Nanobody design against triosephosphate isomerase

The target is triosephosphate isomerase from the Parcubacteria group: MKPLIIANWKMNPITLHEAKQNFGLVKKALKRIKNVRVVVCPPFVFLPVFEPGRRLELGGQDCFWEEKGSFTGEVSPKTLRSLGCRYVILGHSERRIYFGETDEMINKKIKAAFGAGLKVILCVGEKNEGEIQEMQDQLEKDLMGIKKGEINNLILAYEPIWAISGFGGKAASVNEAMEGALFVRKILNKIFGKNLAKKMEILYGGSASQNPRSYIYEAGMNGLVMGGSSARARDFIDLLKTVKGS

The starting nanobody, numbered sequentially along its chain: QVQLVESGGGLVQAGGSLRLSCAASGFIFGIADMGWYRQAPGKEREFVAAIIGPAGITYYADSVKGRFTISRDNAKNTVYLQMNSLKPEDTAVYYCAVADLRGEYRNEDNFYWGQGTQVTVSS

Modelled complex:
């Protein structure tokens, strides 16, 4: 298996110089590191100076649901595509929690991203520990009106929100991550049918740093979404060496 | 400078109530992740409750669910812990905490902490 590893740099690094250095190191390492698929999602402002490479694609950290217009500060999915992006992250927990992003907004963004020829990494997760059922409404709203012919462009990222805050020292265990991913696939089966749902990729977006292979291979997931530490090239390269396939 | 000042502790009989306050400064309060921890003598500090982001998502330790309520007042930059049906095992120093959202990791090692306020529940 070739796991898909998304490097969500978040708001890092601060300078263009460091961004170019870190991206360049990752790109160089991927000439030798095989049996892995990598997408780097840097801050928007760095995308114009990045180019895809062997096993390495680019993604946006968000996009808007209109292709152009009077939407100061927003970034069009067609602009991302024109800069060489093949992916976009949508519905990230930080946007839901801190920036008021709703399922209705996310649904519109998904449709616009598909129309621009992007693959969508859709983030989903329950707010409260033990309340996996919360994701059913989230998934149904996010995916309303998405056609079966479009699902080849849809990747799910499971990220339990209760495990993000750091309060209480909680991280989802490998078994909890597996349970969440199985529930996501159950709802995808309800929406798109068994044959399509079993082929869809589900990534783990929570903390996996202690056992990254276990969250992929033991939990039955297709890869990981890594946070801000992925902007540090050496840490990210070490992760890739650890999780790559045989 | 991040500052967290707890108040409202004291001595109370079992079954009673207290409300703790944490006055906060030095950060943007309305988007913060904040919470309460407690530490009894000879024990490790333990999580009590948290309130997360502008949406105000709350979490509670199992030992306090249904008895304690975390809330906040953005106009006063203050987080509260309403403690009802207090038990002797709730006796501890209670600490206010805020997560450093600029940090790469969100764990207790990267929190800012208040000085604490004593709560004593007599039987």
């Amino acid at each position: 298996m070739k796991p898909l590893i998304i490097a969500n740099w978040k708001m890092n690094p601060i300078t263009l110089h460091e961004a170019k250095q870190n991206f360049g190191l990752v790109k160089k390492a991927l000439k030798r590191i095989k049996n892995v698929r990598v997408v780097v999602c840097p801050p928007f402002v760095f995308l114009p100076v990045f180019e895809p490479g062997r096993r390495l694609e680019l993604g946006g950290q968000d996009c808007f649901w209109e292709e152009k217009g009077s939407f100061t500060g927003e970034v069009s999915p067609k602009t991302l595509r024109s800069l060489g992006c093949r992916y976009v992250i949508l519905g990230h927990s930080e946007r839901r929690i801190y920036f008021g992003e709703t399922d209705e907004m996310i649904n519109k963004k998904i449709k616009a991203a598909f129309g621009a020829g992007l693959k969508v990494i859709l983030c989903v997760g329950e707010k409260n520990e033990g309340e996996i059922q919360e994701m059913q409404d989230q998934l149904e709203k996010d995916l309303m009106g998405i056609k079966k012919g479009e699902i080849n462009n849809l990747i799910l990222a499971y990220e339990p929100i209760w495990a993000i805050s750091g309060f209480g020292g909680k991280a989802a265990s490998v078994n909890e991550a597996m349970e969440g991913a199985l529930f996501v696939r159950k709802i995808l089966n309800k929406i798109f049918g068994k044959n399509l749902a079993k082929k869809m990729e589900i990534l783990y977006g929570g903390s996996a740093s202690q056992n990254p292979r276990s969250y992929i291979y033991e939990a039955g997931m297709n890869g990981l979404v890594m946070g801000g530490s992925s902007a540090r090239a050496r840490d990210f390269i070490d992760l890739l060496k650890t999780v790559k396939g045989s | 400078q991040v500052q967290l000042v707890e108040s409202g502790g004291g001595l109370v009989q079992a079954g009673g109530s207290l409300r703790l306050s944490c006055a906060a400064s030095g950060f943007i309060f309305g988007i913060a992740d904040m919470g309460w921890y407690r530490q009894a003598p000879g024990k490790e500090r333990e999580f009590v409750a948290a309130i997360i982001g502008p949406a105000g998502i709350t979490y509670y330790a199992d030992s306090v669910k249904g008895r304690f309520t975390i809330s906040r007042d953005n106009a006063k930059n203050t987080v509260y812990l309403q403690m009802n049906s207090l038990k002797p095992e709730d006796t501890a120093v209670y600490y206010c905490a805020v997560a450093d959202l600029r940090g790469e990791y969100r764990n207790e090692d990267n929190f800012y902490w208040g000085q604490g306020t004593q709560v004593t529940v007599s039987s």

No binder here has been made or tested, so every structure and outcome is a prediction.

1. Q: What does the replacement A97L, in the binder's CDR3, do?

A: It comes out behind the starting design in the prediction. Ala97 only grazes the target's Phe167, and with leucine the model cannot place the binder reliably. There may be too little room for a larger side chain. The starting design remains the incumbent.

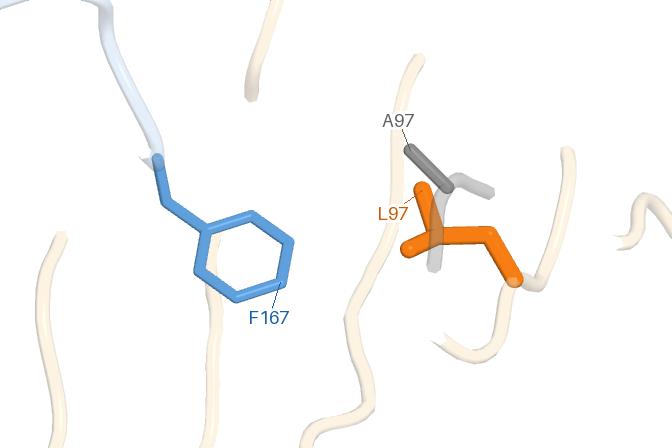
A97L near target Phe167, with the old side chain gray, the new one orange and the target blue. Dashes in these pictures mark polar contacts in a single prediction; a bond that most other predictions lack is treated as absent in the text.

2. Q: What about G30I in CDR1, together with P54R and G56E in CDR2?

A: This design comes out ahead in the prediction and becomes the incumbent. Pro54 packed against the target's Tyr98. Arg54 keeps that contact and adds hydrogen bonds to the backbones of target Ile97 and Tyr98, while the binder's Ala55 now packs on Ile97 and bonds to its backbone. Positions 30 and 56 make no lasting target contact before or after. Removing proline frees a backbone NH and may let the loop fit better, but no replacement can be credited alone.

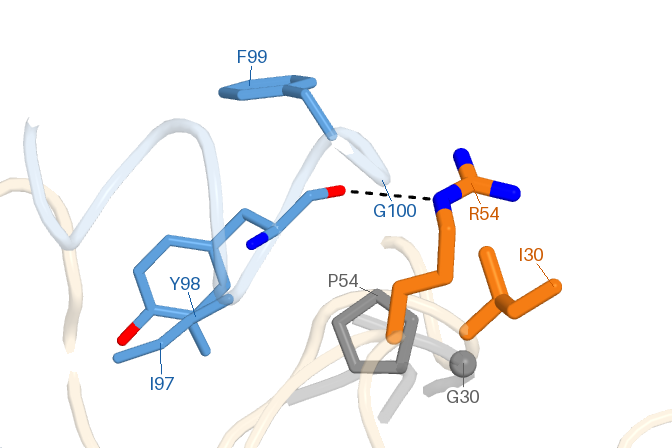
P54R and G30I, with target Ile97, Tyr98, Phe99 and Gly100.

3. Q: How does E104V, in CDR3, fare?

A: The prediction puts it behind the incumbent. Glu104 rests against the target's Ser229 and forms a salt bridge with Arg232. Valine touches both but has no charge, which suggests that the charge pairing is what counts.

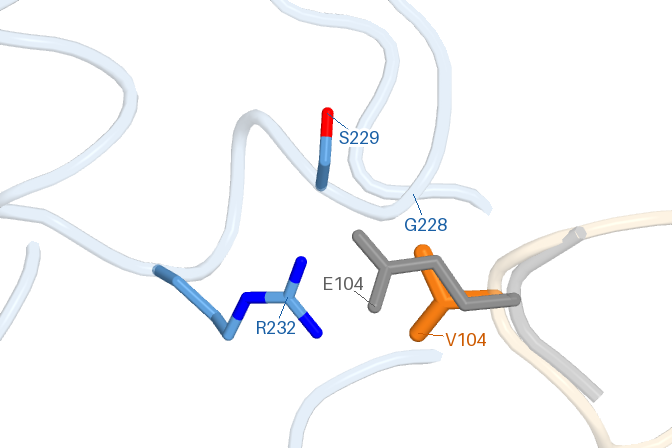
E104V, with target Gly228, Ser229 and Arg232.

4. Q: What happens with D33I, in CDR1?

A: It comes out far behind in the prediction. Asp33 packs against the target's Tyr98 and hydrogen bonds to it, whereas the isoleucine design has no dependable pose. A branched, nonpolar side chain cannot make that bond and may also fit poorly.

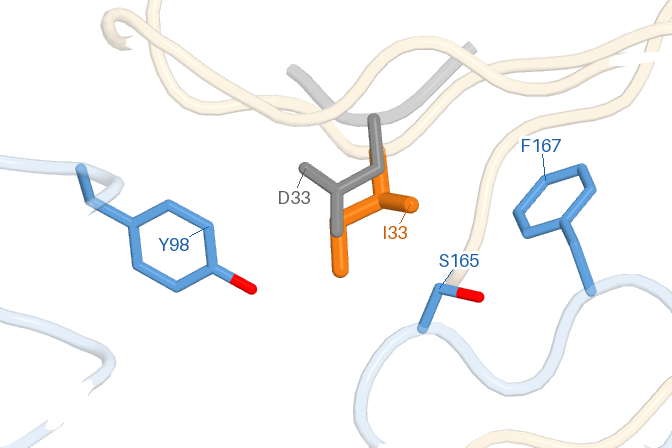
D33I, with target Tyr98, Ser165 and Phe167.

5. Q: And T58I, in CDR2?

A: Predicted to come out ahead, it becomes the incumbent. Threonine and isoleucine alike only brush the target's Asn128. Elsewhere, the binder's Glu104 gains a hydrogen bond to the backbone of target Ser229, while its Arg106 loses a salt bridge with target Glu94. These contacts do not clearly explain the gain.

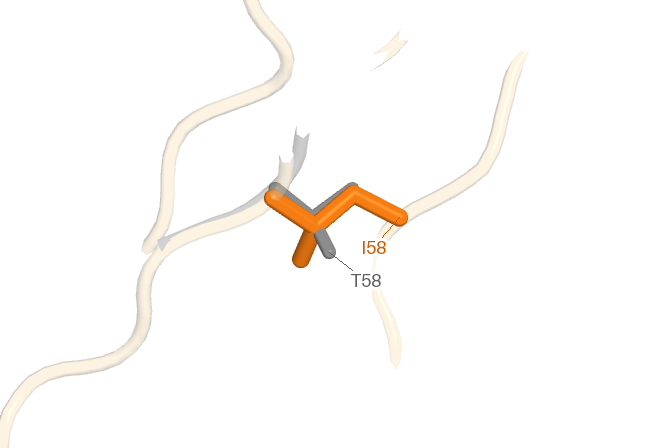
T58I, with no target residue close enough to draw.

6. Q: What comes of combining D33S and G35D in CDR1 with R106Y in CDR3?

A: The trio lands far behind the incumbent in the prediction, with no trustworthy pose. Asp33 and Arg106 both hydrogen bonded to the target's Tyr98, and Gly35 lay just within reach of its Phe167. The design alters two partners of the tyrosine and puts a charge near a nonpolar ring, and any of these could be responsible.

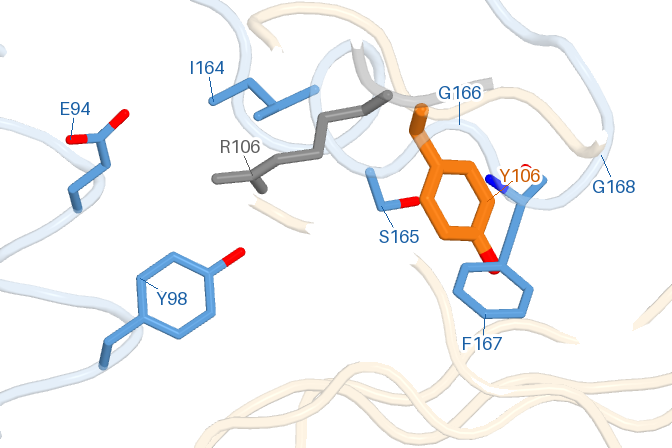
R106Y laid onto the earlier design's pose, with target Glu94, Tyr98 and Ile164 through Gly168.

7. Q: What does G35R do in CDR1?

A: It comes out far behind in the prediction. Gly35 has only glancing contact with the target's Phe167, and with arginine the model settles on no convincing complex. A long, charged side chain probably crowds the space around that ring.

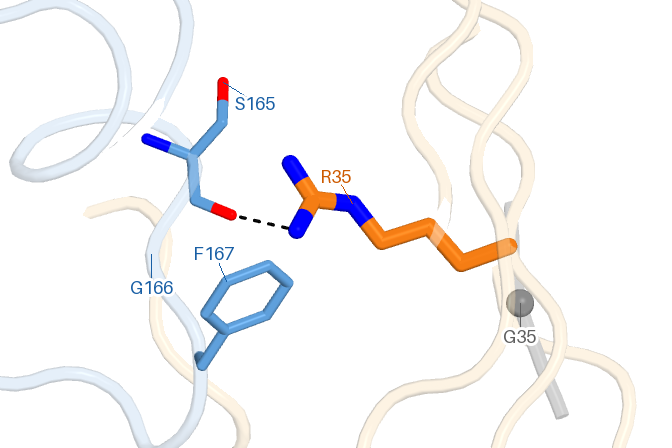
G35R, with target Ser165, Gly166 and Phe167.

8. Q: How does G103K, in CDR3, compare?

A: The lysine design comes out ahead in the prediction and takes over as incumbent. Neither glycine nor lysine touches the target consistently, so contacts offer no explanation. Losing a flexible glycine might steady the loop.

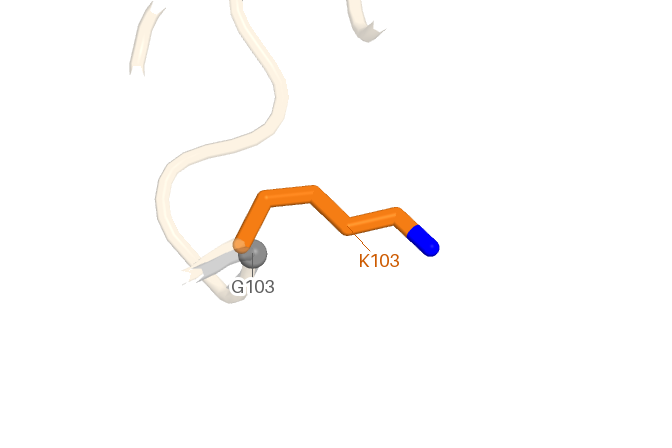
G103K, with no target residue near enough to show.

9. Q: What is the effect of Y59F, in CDR2?

A: In the prediction, it falls behind. Tyr59 packs against the target's Trp162 and hydrogen bonds to the backbone of Lys127. Phenylalanine keeps the packing but lacks the hydroxyl for the bond. That loss seems to outweigh new contacts from binder Ile57 to target Ile97 and from binder Glu104 to target Gly228.

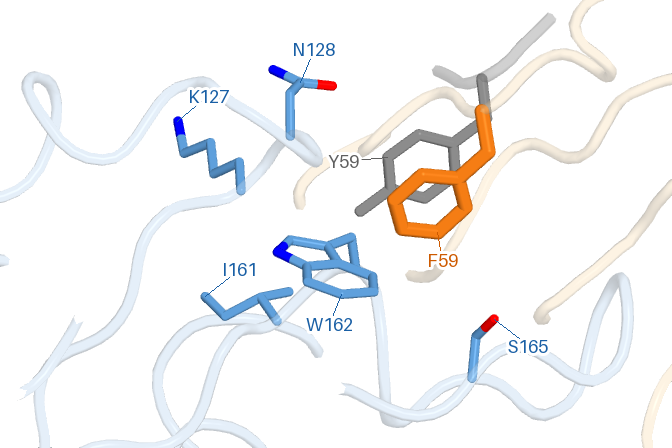
Y59F, with target Lys127, Asn128, Ile161, Trp162 and Ser165.

10. Q: What if G53W in CDR2 joins L101I and F111L in CDR3?

A: Together they come out far behind in the prediction, and the binder's placement becomes uncertain. In the incumbent, Gly53 skims the target's Ile97 and Tyr98, Leu101 packs on Tyr98, and Phe111 covers Gly166 and Phe167. Tryptophan could well be too bulky for the glycine's spot, but this design cannot separate the three effects.

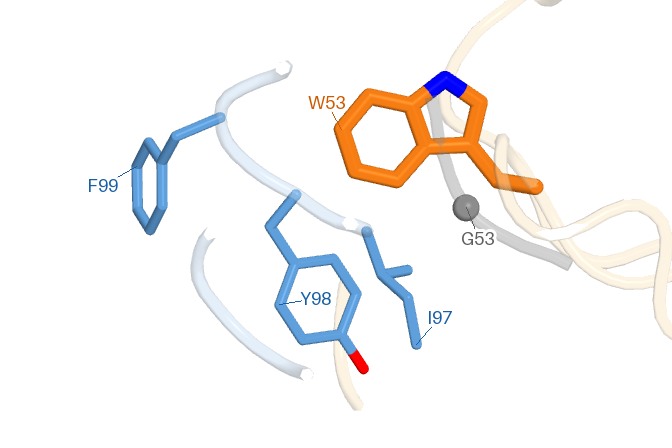
G53W, with target Ile97, Tyr98 and Phe99.

11. Q: Where does A50L, in CDR2, leave the design?

A: Far behind the incumbent, according to the prediction. Ala50 sits against the target's Phe167, and leucine yields no reliable binding pose. As at binder positions 35 and 97, a small residue seems to leave room that the target's ring needs.

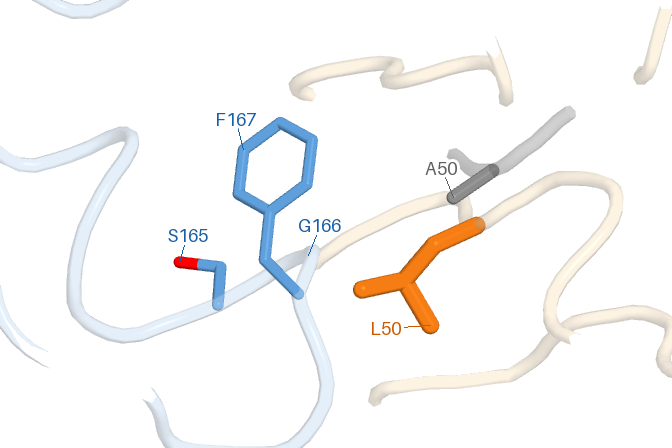
A50L, with target Ser165, Gly166 and Phe167.

12. Q: How does F111N, in CDR3, turn out?

A: The prediction places it far behind. Phe111 packs against the target's Gly166 and Phe167, while the smaller, polar asparagine hardly reaches Phe167. The binder also loses Ile31's contact with target Tyr98 and Tyr37's hydrogen bond to the backbone of target Gly168. The ring may therefore help seat the wider interface.

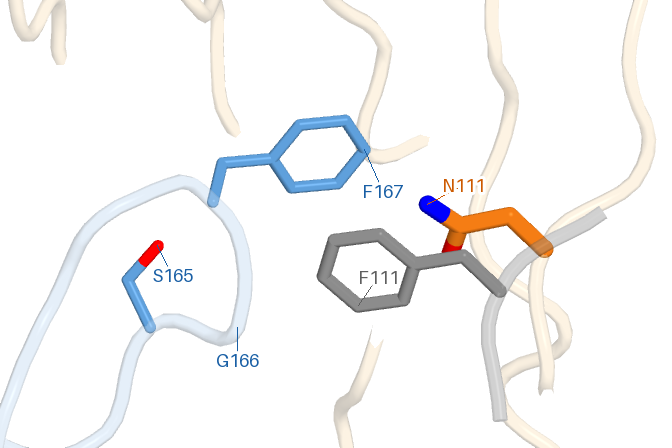
F111N, with target Ser165, Gly166 and Phe167.

13. Q: What does D33E do in CDR1?

A: It comes out far behind in the prediction. Like aspartate, glutamate packs on the target's Tyr98 and hydrogen bonds to it, and binder Ile57 gains a contact with target Ile97. The contacts leave the drop unexplained, though the extra methylene may strain a tight fit.

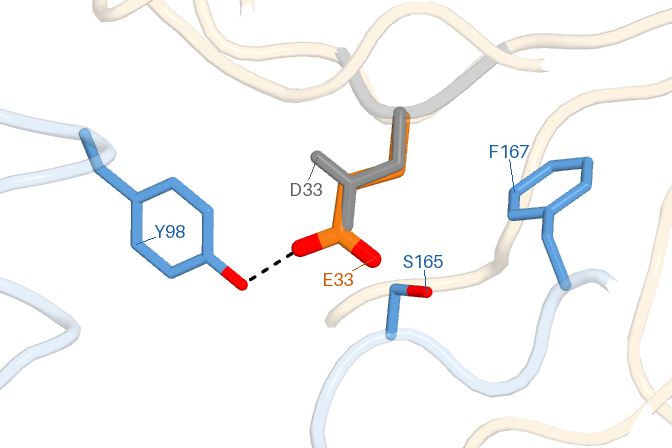
D33E, with target Tyr98, Ser165 and Phe167.

14. Q: What follows from L101G, in CDR3?

A: This design trails the incumbent in the prediction. Leu101 lies against the target's Tyr98, and glycine keeps no stable contact with the target. The likely cost is lost nonpolar packing, perhaps along with a looser loop.

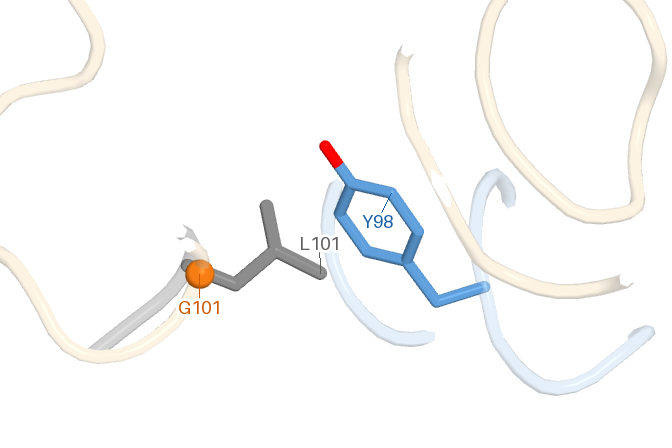
L101G, with target Tyr98.

15. Q: How does D33P, in CDR1, fare?

A: Proline comes out far behind in the prediction. It packs on the target's Phe167 but gives up Asp33's packing and hydrogen bond with Tyr98. The binder's Arg106 also loses its bond to Tyr98, and its Ile52 leaves Phe167. New contacts with target Ile97, Phe99 and Gly228 do not appear to compensate. Taken with isoleucine and glutamate, this suggests that position 33 needs both aspartate's polarity and its length.

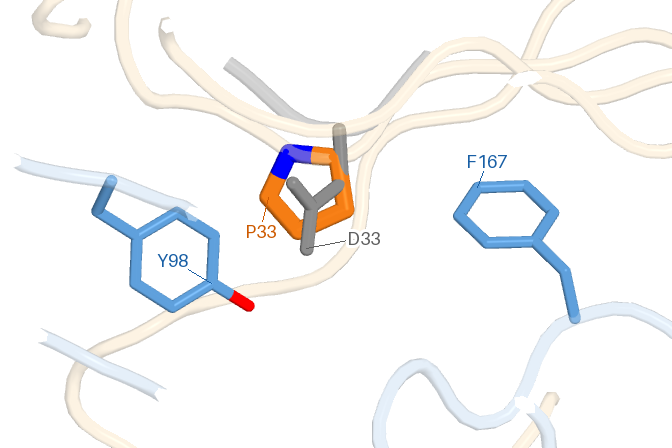
D33P, with target Tyr98 and Phe167.

16. Q: What does F111L do by itself in CDR3?

A: It comes out behind in the prediction, though by less than asparagine did. Leucine still packs on the target's Phe167, which binder Asp33 now touches too, but it loses Phe111's contact with Gly166. A nonpolar side chain seems to do part of the job, and a broad ring more of it.

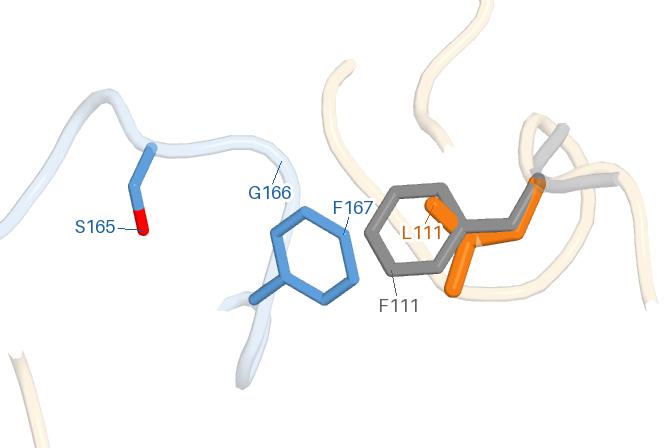
F111L, with target Ser165, Gly166 and Phe167.

The best design overall is the incumbent from design 8, carrying G30I, P54R, G56E, T58I and G103K. It comes out far ahead of the start in the prediction, and its modelled interface is moderately confident.

Its sequence is: QVQLVESGGGLVQAGGSLRLSCAASGFIFIIADMGWYRQAPGKEREFVAAIIGRAEIIYYADSVKGRFTISRDNAKNTVYLQMNSLKPEDTAVYYCAVADLRKEYRNEDNFYWGQGTQVTVSS

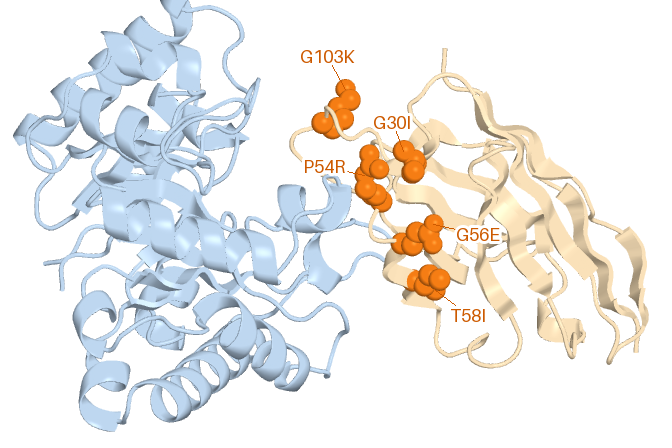
The final complex, with the target pale blue, the binder pale orange and the side chains that differ from the start as orange spheres.

What does this target want from a binder? The predictions favor a close fit around two of its aromatic residues, Phe167 and Tyr98. The binder surrounds Phe167 with Tyr37, Phe47, Ala50, Ile52 and Phe111. An aromatic ring does best at 111, while small residues are preferred at 35, 50 and 97. Against target Tyr98, the predictions favor aspartate at binder position 33 and nonpolar bulk at 101, with Ile31 adding packing and Arg106 another hydrogen bond.

Around these, they favor an acidic residue at 104 facing target Arg232, and a tyrosine at 59 that reaches both target Trp162 and the Lys127 backbone. Binder Arg54 and Ala55 pair with the backbone of target Ile97, although those bonds arrived with a group of replacements. Isoleucine at 58 and lysine at 103 help for reasons the contacts leave open. The predictions argue against crowding target Phe167, shrinking binder residues 101 or 111, removing the polar groups at 59 or 104, and exchanging Asp33, even for glutamate.